# Designing a minibinder for a PPOX class F420-dependent oxidoreductase

The target is a PPOX class F420-dependent oxidoreductase from unclassified Chloroflexota, possibly a single domain of it.

Target sequence: MADEKPSIQFSERQRAYLAYPHYAVLATLSADGSPQLSTTWFGLEGDKIVINIEKESLKARHIKRDPRVAISIPHGGRYVAIKGRAEFDENQDQTEARADLIKLGYRYYGSIEGMNQVESFGSAPRLTIYIIPEKITSVGV

Starting binder: GNRLKIKFVVKLDDDGNVRIEVEGESSPVIDEFEEIADELEGMSVEDAIEKARERLAEVDQLDLSPKDKSKLRIMISFLILQLEDHLERLKAQ

All structures and binding outcomes here are computed predictions, not measurements.

## The face around target Tyr106

Problem: How does the starting binder respond to K7R in its first strand, plus F78Y and L81Y in its third helix?

Solution: The mutant ranks far lower. Originally, binder Lys7 touches target Ile112, while Phe78 and Leu81 share target Ile102 and Tyr106. The tyrosines may crowd this greasy patch, but the mutant has no reliable modelled placement to check.

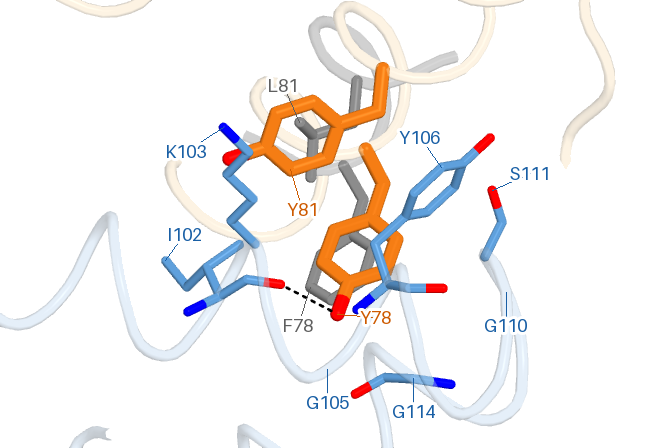
F78Y and L81Y near target Ile102, Lys103 and Tyr106, with old side chains gray, new ones orange and target residues blue. Dashes in these pictures mark polar contacts in a single prediction; some don't hold up in repeat predictions, and the text doesn't count them.

Problem: What happens when F78Y accompanies G1A and R3Y in the binder's opening loop?

Solution: The combination is predicted to be harmful. Tyr78 hydrogen-bonds to the target backbone but loses Phe78's contact with target Val118. Ala1 and Tyr3 form backbone hydrogen bonds with target Asn116, while binder Leu4 loses its own, and Arg3's salt bridge to target Glu113 disappears. Added hydrogen bonds need not improve a design.

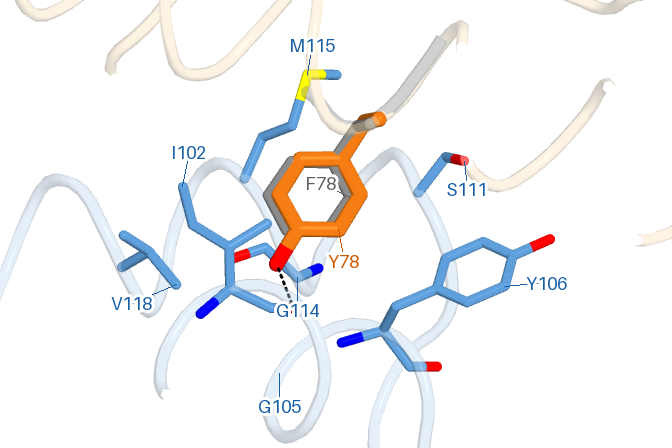
F78Y among target Ile102, Tyr106, Gly114 and Met115.

Problem: What do K7R and the third-helix substitutions L81F and D85I do?

Solution: They rank much lower. Arg7 still touches target Ile112, but Phe81 loses Leu81's contact with target Ile102, and Ile85 cannot make Asp85's hydrogen bond to target Tyr106. Either loss could contribute.

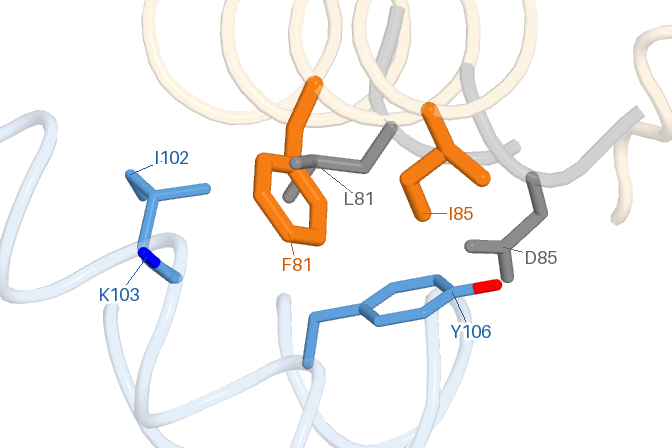
L81F and D85I beside target Ile102, Lys103 and Tyr106.

## Between target Arg98 and Glu119

Problem: How do S70F and K71R, early in the third helix, fare?

Solution: The pair ranks higher and is carried into the working design. Ser70 has no consistent partner, whereas Phe70 lies against target Glu119, Gly122 and Ser123. Glycine's lack of a side chain plausibly leaves room for the ring. Lys71 only grazes Glu119, but Arg71 forms a salt bridge with it. Either substitution may supply the gain.

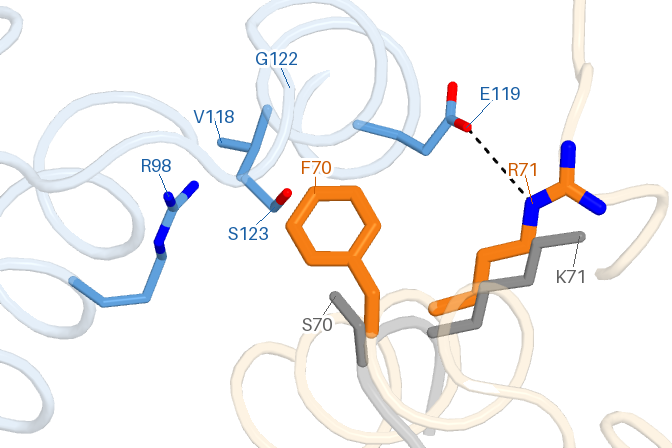
S70F and K71R near target Glu119, Gly122 and Ser123.

Problem: What follows from K51L in the second helix, with R73E and F78V in the third?

Solution: The set is predicted to be helpful, and all three join the working design. Unlike Arg73, Glu73 complements target Arg98 and forms a salt bridge. Val78 covers less than Phe78, keeping target Tyr106 and Met115 and adding Ile112. The smaller residue may let the helix settle differently, since binder Phe70 now reaches target Arg98 and Ile102. Position 51 has no steady contact before or after.

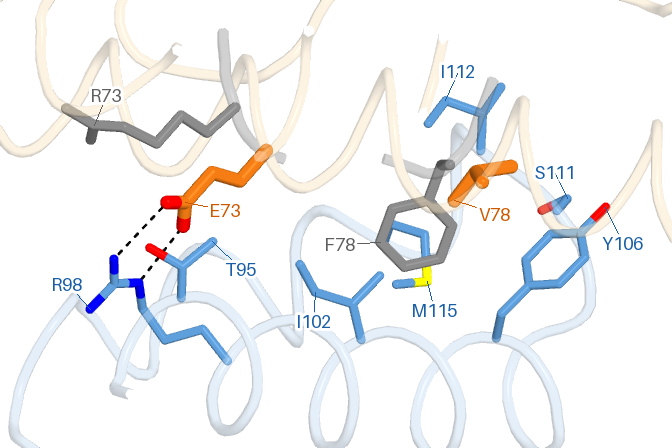
F78V and R73E with target Arg98, Ile102, Tyr106, Ile112 and Met115.

Problem: What is the effect of K7E with R71N and I74L in the third helix?

Solution: This mutant ranks far lower, and its position on the target is uncertain. Binder Lys7 is by now marginal, but Arg71 pairs with target Glu119, and Ile74 nestles among target Ile102, Met115, Val118 and Glu119. Asparagine cannot make the salt bridge, and leucine's different branching may fit poorly.

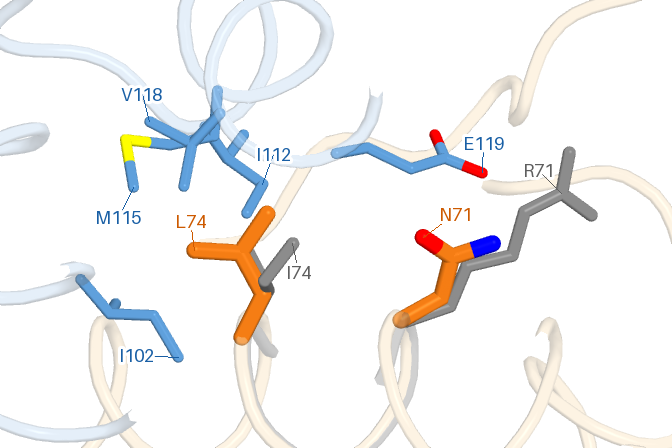
I74L and R71N, laid onto the earlier design's pose, near target Ile102, Met115, Val118 and Glu119.

Problem: How does the working design take R3Y, L56F in the second helix, and F70Y?

Solution: Predicted binding suffers greatly. Tyr3 keeps Arg3's contact with target Asn116, and Phe56 leans on target Thr95 and Ala99, which Leu56 only brushes. Tyr70 hydrogen-bonds to the backbone of target Val118 but loses Phe70's contact with Ile102. The hydroxyl may pull the ring from a better hydrophobic seat, though it is not tested alone.

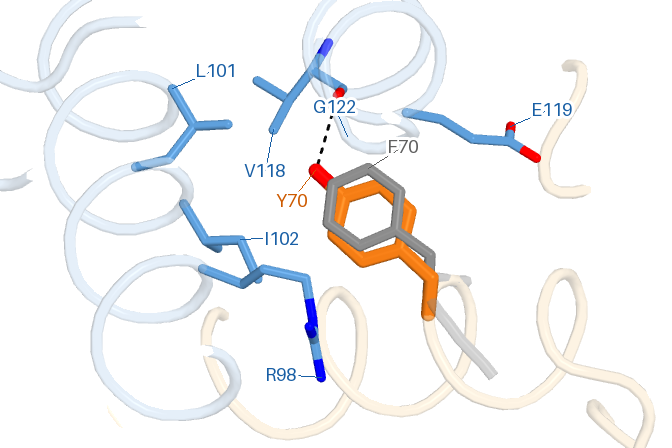
F70Y among target Arg98, Ile102, Val118 and Gly122.

Problem: What comes of E73D and Q82L, both in the third helix?

Solution: The pair ranks much lower. Asp73 retains the salt bridge to target Arg98, and Leu82 meets target Ser111, whereas Gln82 skims Tyr106. However, binder Phe70 loses target Ile102 and Val118. The shorter acid may tug the helix out of position.

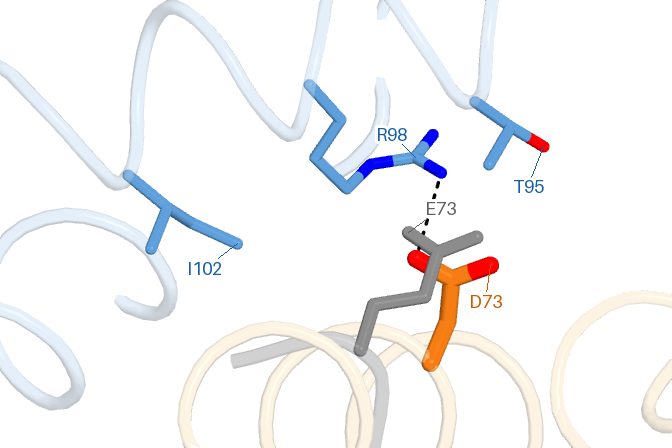
E73D near target Thr95, Arg98 and Ile102.

## The binder's opening loop, first strand and facing helix

Problem: How do R3Y and L4Q in the loop combine with S77N in the third helix?

Solution: They are predicted to be harmless, with no gain, and are not kept. Tyr3 trades target Asn116 for Glu119. Gln4 gives up Leu4's contact with target Ile112 and its backbone hydrogen bonds. Asn77 extends Ser77's reach from target Ile102 to Ala99 as well. Losses and gains may cancel.

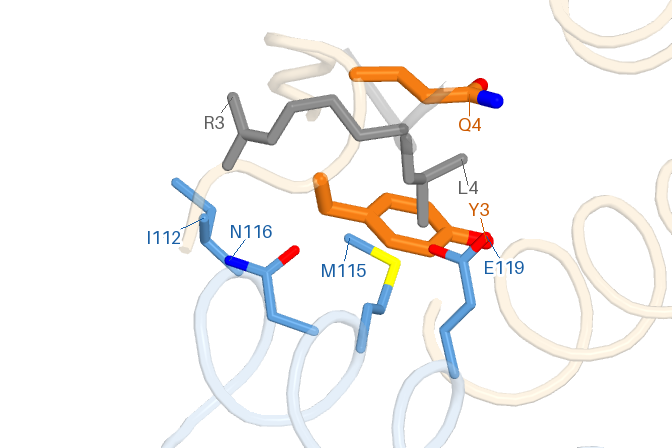
R3Y and L4Q, with the old binder laid onto the new pose, near target Ile112, Asn116 and Glu119.

Problem: What about L4R and S77L at two of those positions?

Solution: This mutant ranks far lower. Arg4 loses Leu4's contacts, while Leu77 spreads beyond target Ile102 to Arg98 and Ala99. The binder shifts, pulling Phe70 off target Ile102 and Val118, and Val78 off target Tyr106. Since Gln4 detaches without such a penalty, Leu77's bulk is a plausible cause.

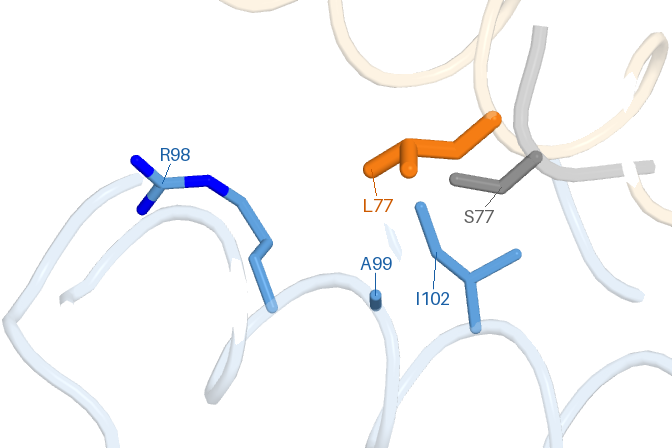
S77L against target Arg98, Ala99 and Ile102.

Problem: What do F8L in the strand and K67N in the third helix change?

Solution: The ranking holds about level, and the working design stays. Leu8 touches target Ile112 as Phe8 does, suggesting that a ring is unnecessary there. Position 67 remains peripheral, brushing target Ser123 instead of Glu119.

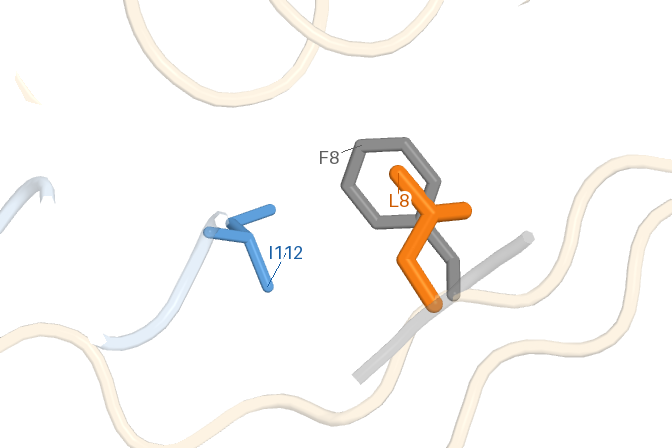
F8L beside target Ile112.

## The surface around target Ile102 and Met115

Problem: What is the result of R71K with I74Q?

Solution: The pair is predicted to be very harmful, with no dependable binding position. Lys71 keeps the charge but may not reproduce Arg71's salt bridge to target Glu119. Gln74 brings a polar amide where Ile74 meets target Ile102, Met115 and Val118, probably a poor match for these oily residues.

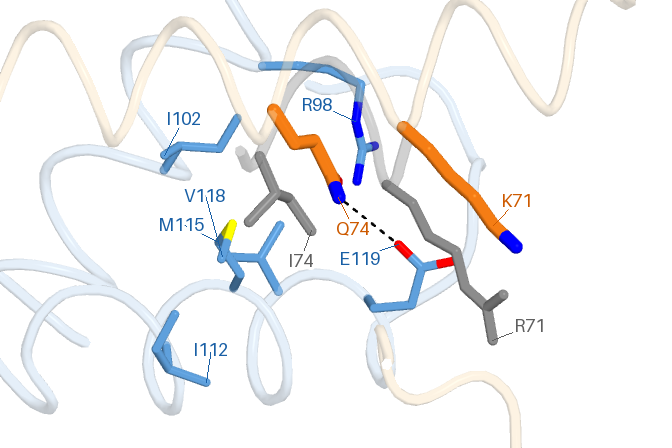
I74Q and R71K near target Ile102, Met115, Val118 and Glu119.

Problem: How does L4M fare with P66E and L81A in the third helix?

Solution: The mutant ranks about the same and is set aside. Met4 rests on target Met115 and Glu119 instead of Ile112, and binder Gly1 and Arg3 take over backbone bonding to target Asn116. Glu66 loses Pro66's faint contact with target Ser123. Ala81 keeps target Tyr106 but drops Lys103, so bulk seems optional there.

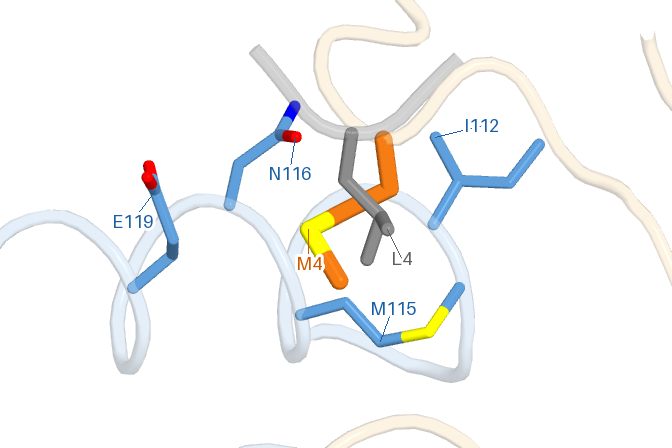
L4M near target Ile112, Met115, Asn116 and Glu119.

Problem: What do K67H, I74W and L81Y do along the third helix?

Solution: Together they rank much lower. His67 gains a hydrogen bond to target Glu119, and Tyr81 keeps Leu81's partners. Trp74 leaves Glu119 and stretches toward target Tyr106, Ser111 and Gly114. The binder moves and its Phe70 loses target Arg98, suggesting that tryptophan is too large for Ile74's place.

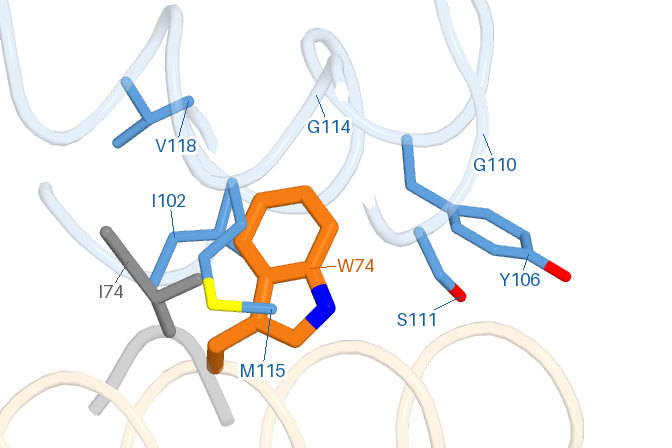
I74W among target Ile102, Tyr106, Ser111, Gly114 and Met115.

Problem: What happens with I6S in the strand, plus I74F and V78Y?

Solution: A large drop in ranking follows, and the mutant cannot be placed reliably. Binder Ile6 only skims target Ile112, but Ile74 and Val78 sit a helical turn apart, both against target Met115. Swapping both for rings may overfill that space.

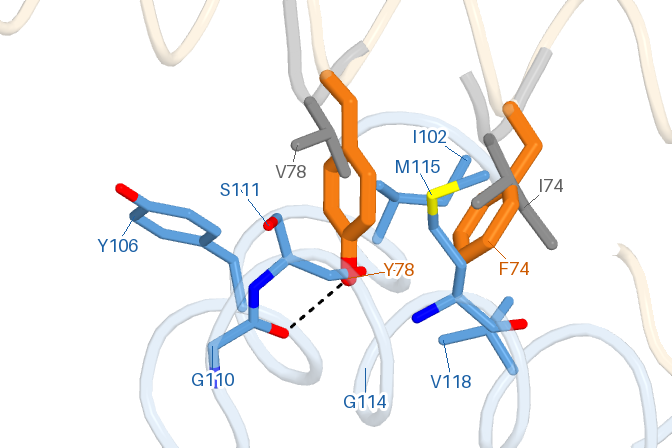
V78Y and I74F near target Ile102, Tyr106 and Met115.

Problem: How do R3K, K7E and S77N perform together?

Solution: They rank higher and enter the working design. Lys3 keeps Arg3's contact with target Asn116, and Glu7 drops Lys7's faint contacts with target Ile112 and Glu113. Asn77 adds target Ala99 to Ser77's Ile102, perhaps filling space without displacing the helix. No substitution is isolated, but K7E now looks an unlikely cause of the earlier decline alongside R71N and I74L.

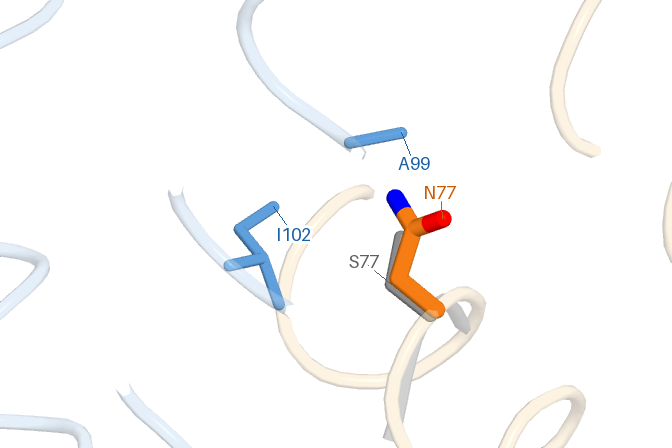
S77N beside target Ala99 and Ile102.

## What this target wants from a binder

This last mutant is the best overall and ranks far above the start, with a confidently predicted interface. It carries R3K, K7E, K51L, S70F, K71R, R73E, S77N and F78V.

Final binder: GNKLKIEFVVKLDDDGNVRIEVEGESSPVIDEFEEIADELEGMSVEDAIELARERLAEVDQLDLSPKDKFRLEIMINVLILQLEDHLERLKAQ

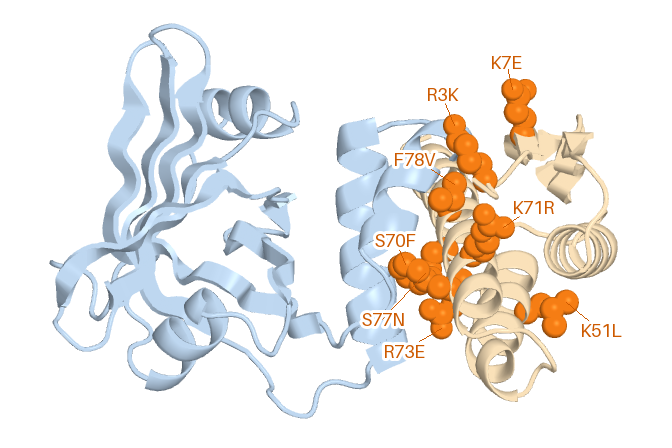
The final complex, with the target pale blue, the binder pale orange and side chains that differ from the start as orange spheres.

The predictions favor an interface carried by the binder's third helix, although every substitution is tested in company. Phe70 supplies a hydrophobic ring between target Ile102 and Gly122. Compact, branched Ile74 and Val78 cover the oily surface around target Ile102, Ile112 and Met115. Opposite charges flank the ring, with binder Arg71 facing target Glu119 and binder Glu73 facing target Arg98. A modest polar side chain suits position 77, while positions 4, 8 and 81 tolerate some variation.

The same predictions argue against replacing Ile74, putting tyrosine at 70 or 78, shortening the charged residues at 71 or 73, and placing leucine at 77 or rings at 81. They favor a close fit along the helix over extra bulk or extra hydrogen bonds.